# Designing a minibinder against a leucine-rich repeat protein

Exposed aromatic rings and charged side chains lie close together at this site, so a binder has to cover greasy surface without stranding charges away from water. The target was a leucine-rich repeat-containing protein from Candidatus Electronema aureum. Nothing here was measured: the structures were predicted, and every statement about binding was inferred from them.

Target sequence: MSKEEALRRIKEAAETGATELNLDFQKLTELPLELFQLTNLTCLALVHNHLTSLPPEIVQLTNLRELWLYGNPLTSPPIEIAYKGIKAIREYFAAAKEGTKE

Starting binder: DLYFEEEDYEDISDALEDIIEIVKDEPELVEKLEELREMVEAREIDAEEFIEIIEEAQELAEERLRSARMRKIIKRLLTALLNYVKRVQERNAQ

In silico complex, binder last:
């Protein structure tokens, strides 16, 4: 697994305050929780990993403007929403929260 | 010397198949991508040749794809593949 390499890149991004993080081709089946503390990110690349879902914590990355997810076997959010970009993904998770409030 | 694990070959092959399906109406681009797929299937990847063919595919995509959206998507996917191959090269330097 390339989880160790992904964690190294996340740590470096945290230490440098990076606005872009590339985790393409890291064989990830899930996102490390450390990723969601990188609130300076504007671009996150996750092309060709093994992700079946995005955790709702992705919305904590409030500065994110580009999220690249091609080549992942996503079922949640549905792929047609994921490929529309981070705005659609945030709306997807906001709708799920609204349902539980009621 | 370029060294790939079996899972790496599978991931590269899957990426190439995805790109080929997206650009299937552009035969020159498909031909370039098929050259890459043949190297992967033979498990005989020459890093410089592979990178050169990816770069040629990027140029063809910019020249042949009429949709700005499609050009951006294909450029991103080919760049991801290029960066991955270069990362494996760096691994071999250790």
């Amino acid at each position: 697994m390339s989880k160790e390499e992904a964690l190294r890149r996340i740590k470096e991004a945290a230490e440098t305050g990076a606005t872009e993080l590339n985790l393409d081709f890291q064989k990830l089946t899930e996102l490390p929780l450390e990723l969601f503390q990188l609130t300076n990110l504007t671009c996150l690349a996750l092309v060709h990993n093994h992700l079946t879902s995005l955790p709702p914590e992705i919305v904590q990355l409030t500065n994110l403007r580009e999220l690249w997810l091609y080549g992942n076997p996503l079922t949640s959010p549905p792929i047609e929403i994921a490929y529309k970009g981070i705005k659609a993904i945030r709306e997807y998770f906001a709708a799920a929260k609204e349902g539980t409030k009621e | 010397d370029l060294y790939f694990e079996e899972e790496d070959y599978e991931d590269i092959s899957d990426a190439l198949e995805d790109i080929i399906e997206i650009v299937k109406d552009e035969p020159e681009l498909v031909e370039k991508l098929e050259e890459l797929r043949e190297m992967v299937e033979a498990r005989e990847i020459d890093a410089e040749e592979f990178i050169e063919i990816i770069e040629e595919a990027q140029e063809l995509a910019e020249e042949r794809l009429r949709s700005a959206r499609m050009r951006k998507i294909i450029k991103r996917l080919l760049t991801a593949l290029l960066n991955y191959v270069k990362r494996v090269q760096e691994r071999n330097a250790q």

The 94-residue binder laid helices 1 and 4 against the target's strands and loops. Each variant was made from, and compared with, the best design so far, called the template.

## Variant 1

The binder received glutamine in place of Glu7, glutamate in place of Arg76 and asparagine in place of Ala80. Computed binding went down sharply, and no reliable pose emerged. Arg76 had formed a salt bridge with the target's Glu66, which glutamate would probably repel. Asparagine may also have crowded the target's Asp24 and Val47, where Ala80 had rested.

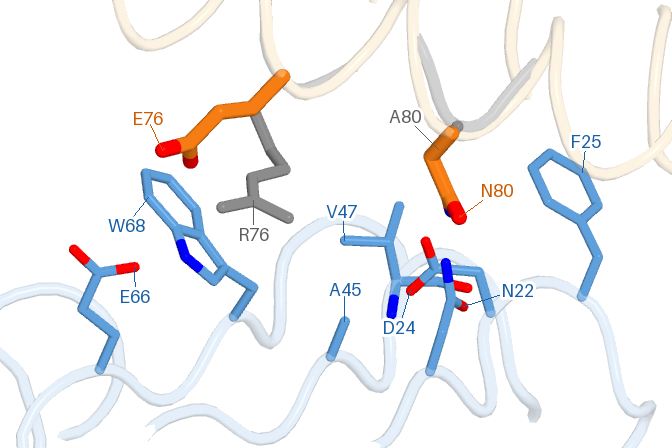
Asn80 and Glu76, laid onto the template's pose near the target's Asp24, Val47, Glu66 and Trp68, with old side chains gray, new ones orange and target residues blue. These views use one predicted model apiece and draw its polar contacts as dashes; a bond that most other predictions lack is treated as absent in the text.

## Variant 2

With glutamate in place of Asp8 and histidine in place of Asp11, computed binding went down. The placement became uncertain. Asp8 had only grazed the target's Lys27, but Asp11 had paired with it and lain against the target's Phe25. Histidine could not supply that negative charge, a plausible cause.

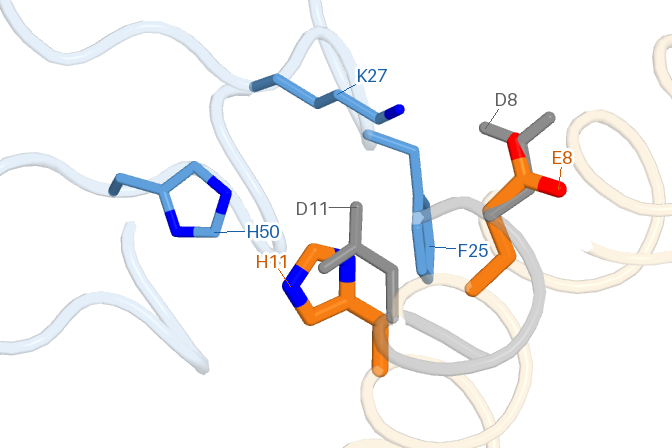
His11 and Glu8 with the target's Phe25, Lys27 and His50.

## Variant 3

This variant had arginine in place of Asp8, arginine in place of Lys72 and glutamate in place of Ala80. Computed binding went far down, leaving no dependable pose. Glu80 would have pressed an acid against the target's Asp24, while Arg8 would have brought positive charge toward its Lys27. Either could have hurt, as could altering Lys72's contact with the target's Trp68.

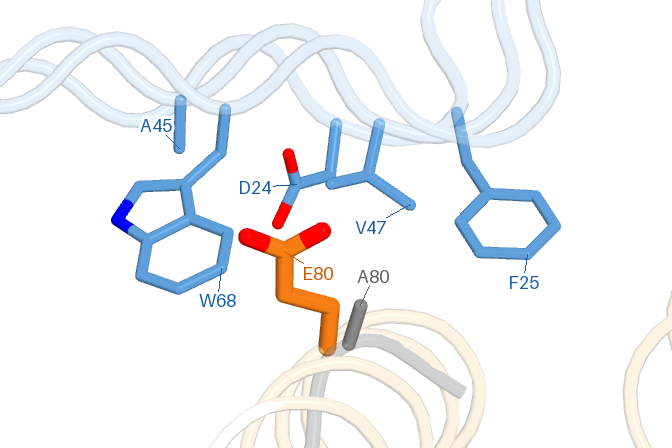
Glu80, laid onto the template's pose near the target's Asp24, Phe25 and Val47.

## Variant 4

Arginine in place of Asp8, methionine in place of Arg76 and asparagine in place of Arg87 sent computed binding steeply down. The binder could not be placed with confidence. Methionine could not keep the salt bridge to the target's Glu66, and Arg87's hydrogen bond to the backbone of the target's Phe25 was also at risk. No single edit could be blamed.

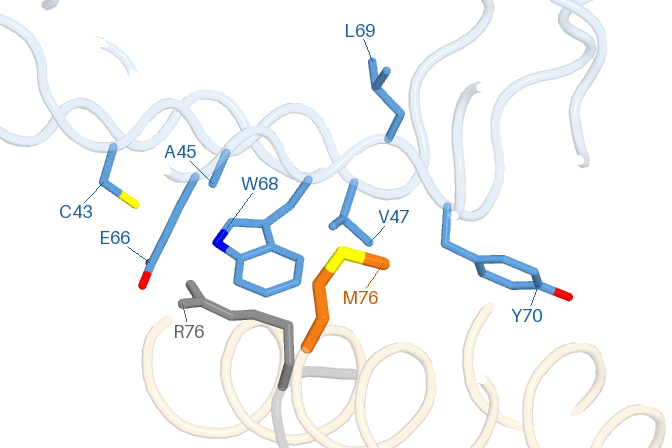
Met76 with the target's Val47, Glu66, Trp68 and Tyr70.

## Variant 5

The edits were valine in place of Ala15, lysine in place of Arg76 and serine in place of Leu77. Computed binding went down, and the pose was unclear. Leu77 had covered the target's Val47 and Tyr70, which small, polar serine would do poorly. Branched valine may also have crowded Ala15's neighbours on the target, Phe25 and His48.

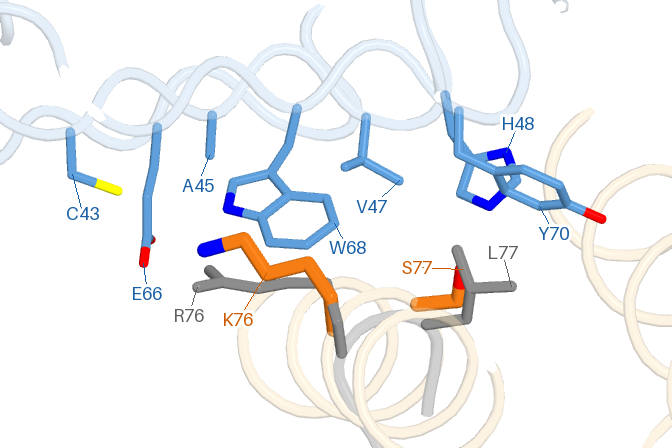
Lys76 and Ser77 with the target's Val47, Glu66, Trp68 and Tyr70.

## Variant 6

Serine in place of Asp8 and methionine in place of Tyr84 brought computed binding down. Met84 still leaned on the target's Phe25, but lacked tyrosine's ring and its hydrogen bond to the target's Lys27. Ser8 made no lasting contact. Any of these losses might have contributed.

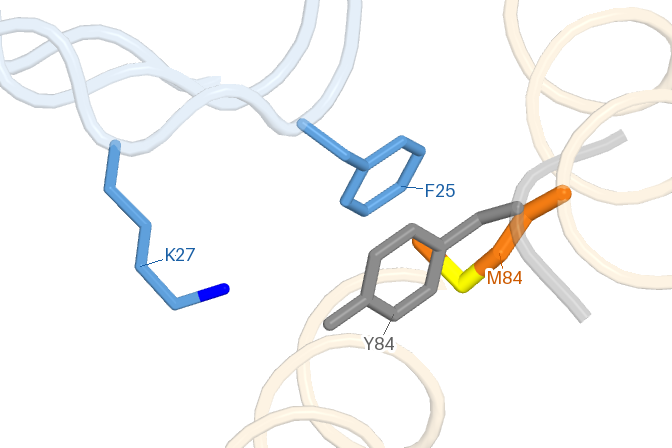
Met84 with the target's Phe25 and Lys27.

## Variant 7

With serine in place of Ala15 and lysine in place of Arg76, computed binding went up. Lys76 paired with the target's Asp24 instead of Glu66, kept contact with Trp68 and added Val47. Ser15 stayed against the target's Phe25 and His48, and could hydrogen-bond to the latter. Both edits entered the template. Since Lys76 had also been in variant 5, that decline probably came from Val15 or Ser77.

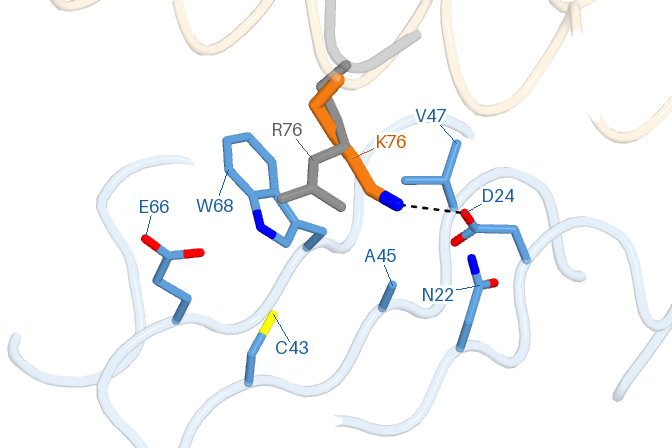
Lys76 with the target's Asp24, Val47, Glu66 and Trp68.

## Variant 8

Next came phenylalanine in place of Asp18, lysine in place of Leu82 and glutamate in place of Arg87. Computed binding went up. Where Asp18 had scarcely reached the target, Phe18 lay across its His48, Tyr70 and Gly71. Glu87 turned a like-charge encounter with the target's Arg9 into a salt bridge. The binder's Leu81 also gained contact with the target's Phe25, while position 82 stayed out of the interface. The credit could not be divided, and all three edits were carried forward.

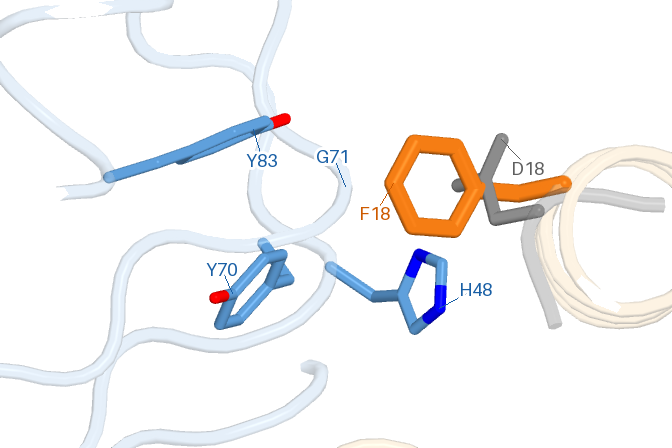
Phe18 with the target's His48, Tyr70, Gly71 and Tyr83.

## Variant 9

Tyrosine in place of Glu7 and phenylalanine in place of Tyr84 left computed binding essentially level. Tyr7 kept contact with the target's Lys27. Phe84 lost the hydrogen bond to that lysine but stayed on the target's Phe25, suggesting that the ring mattered more than the hydroxyl. The template was unchanged.

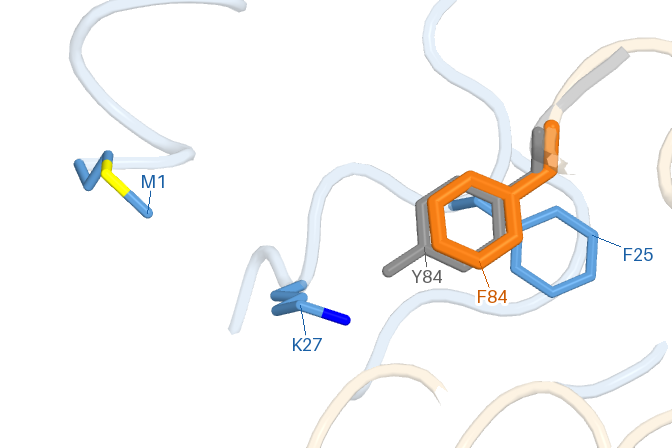
Phe84 with the target's Phe25 and Lys27.

## Variant 10

Given glutamate in place of Asp11 and valine in place of Lys76, the binder's computed binding went down. Val76 touched the target's Trp68 and Tyr70 but gave up Asp24 and Val47. Glu11 held the target's Phe25 and His50, while salt bridging to its Lys27 passed from binder positions 8 and 11 to Glu7. The binder's Phe18 also slipped off the target's His48.

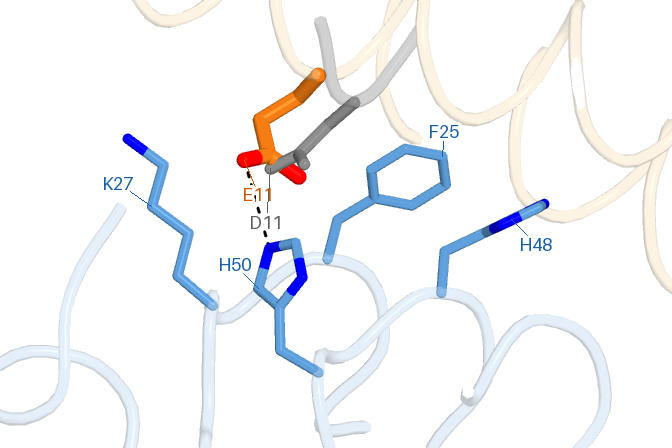
Glu11 with the target's Phe25, Lys27, His48 and His50.

## Variant 11

This variant carried glutamate in place of Asp8, aspartate in place of Leu77 and phenylalanine in place of Arg91. Computed binding went down heavily. Glu8 kept a salt bridge to the target's Lys27, and position 91 remained clear of the target. Asp77 left the target's Val47 and Tyr70 to hydrogen-bond with His48, probably a poor exchange for nonpolar packing. The binder's Asp11, Phe18 and Lys76 each lost a contact too.

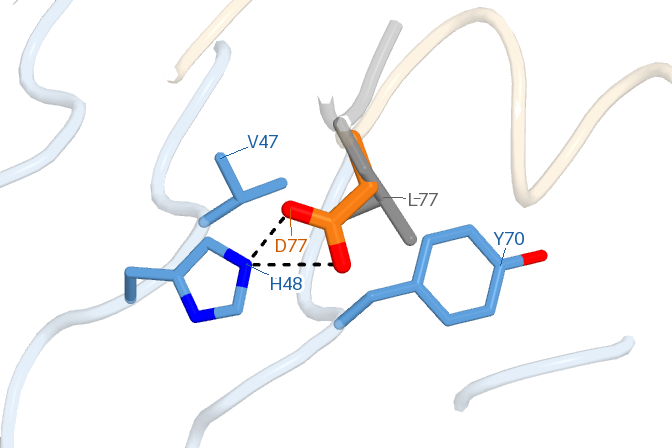
Asp77 with the target's Val47, His48 and Tyr70.

## Variant 12

Asparagine in place of Ser15, valine in place of Arg69 and leucine in place of Tyr84 drove computed binding far down. No trustworthy pose remained. Arg69 had been only marginally involved. Asparagine may have been too large beside the target's Phe25 and His48, and leucine removed the ring that had met Phe25.

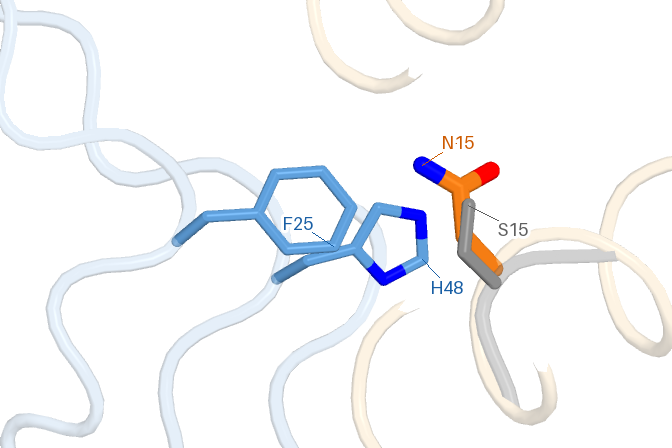
Asn15, laid onto the template's pose beside the target's Phe25 and His48.

## Variant 13

The binder took tyrosine in place of Glu7, tyrosine in place of Leu81 and leucine in place of Glu87. Computed binding went down by a wide margin. Leu87 lost the salt bridge to the target's Arg9. Tyr81 reached the target's His48 as well as Phe25, Tyr7 moved from its Lys27 to His50, and the binder's Asp11 and Ser15 both left Phe25. Because variant 9 had tolerated Tyr7, the other edits were likelier causes.

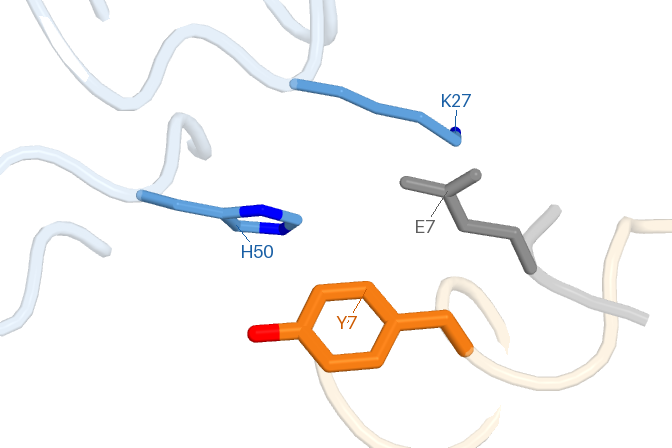
Tyr7 with the target's Lys27 and His50.

## Variant 14

With serine in place of Leu77 and lysine in place of Tyr84, computed binding went down drastically. The binder had no well-defined position. Both edits removed large side chains that had covered the target's Val47, Tyr70 or Phe25, and Lys84 may also have repelled the target's Lys27.

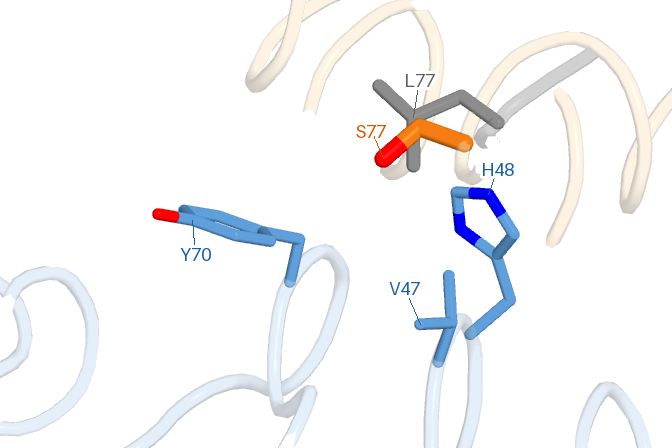
Ser77 with the target's Val47, His48 and Tyr70.

## Variant 15

Glutamate in place of Asp11 and aspartate in place of Glu48 moved computed binding up. Glu11 lay along the target's Phe25 and Lys27 and kept the hydrogen bond to His50, while the binder's Glu7 took up a salt bridge with Lys27. The binder's Asp48, in helix 3, had no steady contact, so Glu11 was the likelier contributor. That also pointed to Val76 as the liability in variant 10. Both edits joined the template.

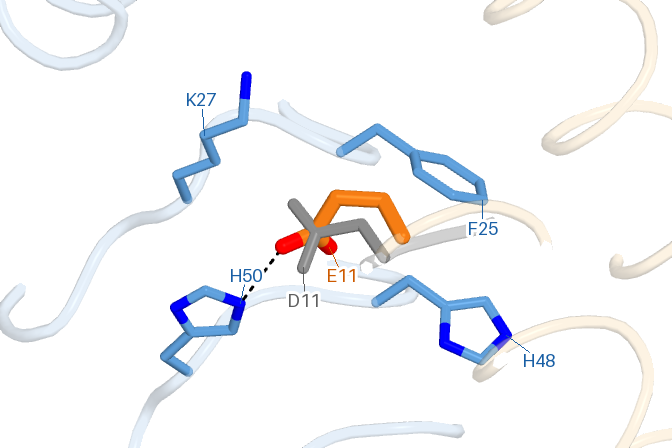
Glu11 with the target's Phe25, Lys27, His48 and His50.

## Variant 16

Alanine in place of Leu77 and serine in place of Glu87 took computed binding a long way down. Ala77 only brushed the target's Val47 and no longer met Tyr70, and Ser87 lost the target's Arg9. The binder's Glu11 and Phe18 also lost their respective contacts with the target's His50 and His48, suggesting a wider loosening.

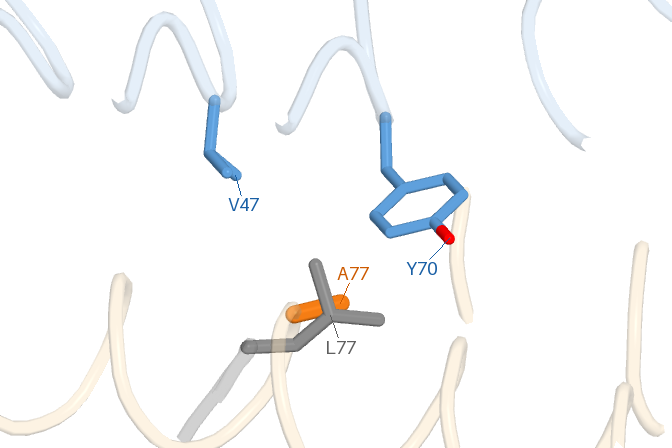
Ala77 with the target's Val47 and Tyr70.

## The final design

Variant 15 was the best overall, with a confident predicted interface and computed binding far above the start. It combined Glu11, Ser15, Phe18, Asp48, Lys76, Lys82 and Glu87.

Final binder: DLYFEEEDYEEISDSLEFIIEIVKDEPELVEKLEELREMVEAREIDADEFIEIIEEAQELAEERLRSARMRKIIKKLLTALKNYVKEVQERNAQ

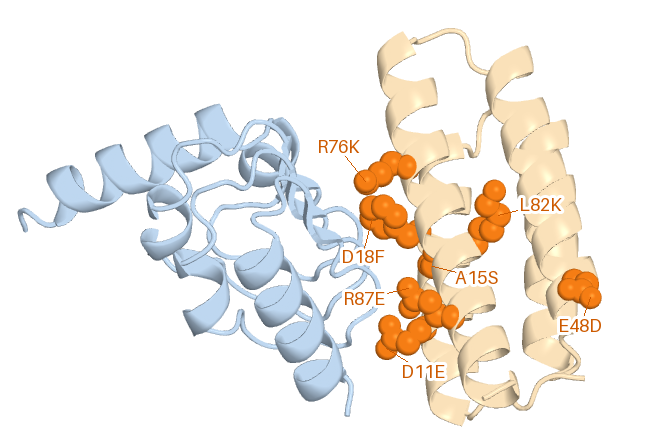
The final complex, with the target pale blue, the binder pale orange and side chains that differ from the start as orange spheres.

## What this target wants

The predictions favored nonpolar packing bordered by complementary charges, though edits always came in groups and individual roles remained inferences. On binder helix 4, they favored Leu77 over the target's Val47 and Tyr70, a small Ala80 against Asp24, Phe25 and Val47, and an aromatic ring at 84 on Phe25. Binder Ile73 met the target's Tyr70, and Glu87 paired with its Arg9. Lys72 and Lys76 both lay on the target's Trp68, with Lys72 supplying the salt bridge to Glu66 and Lys76 no longer paired with Asp24 in the final model.

On binder helix 1, the predictions favored glutamates at 7 and 11 by the target's Lys27, a small serine at 15 beside His48, and phenylalanine at 18 across His48, Tyr70 and Gly71.

They disfavored variants with small or polar residues at binder position 77, larger ones at 15 or 80, no ring at 84, no positive charge at 76, or an uncharged residue at 87.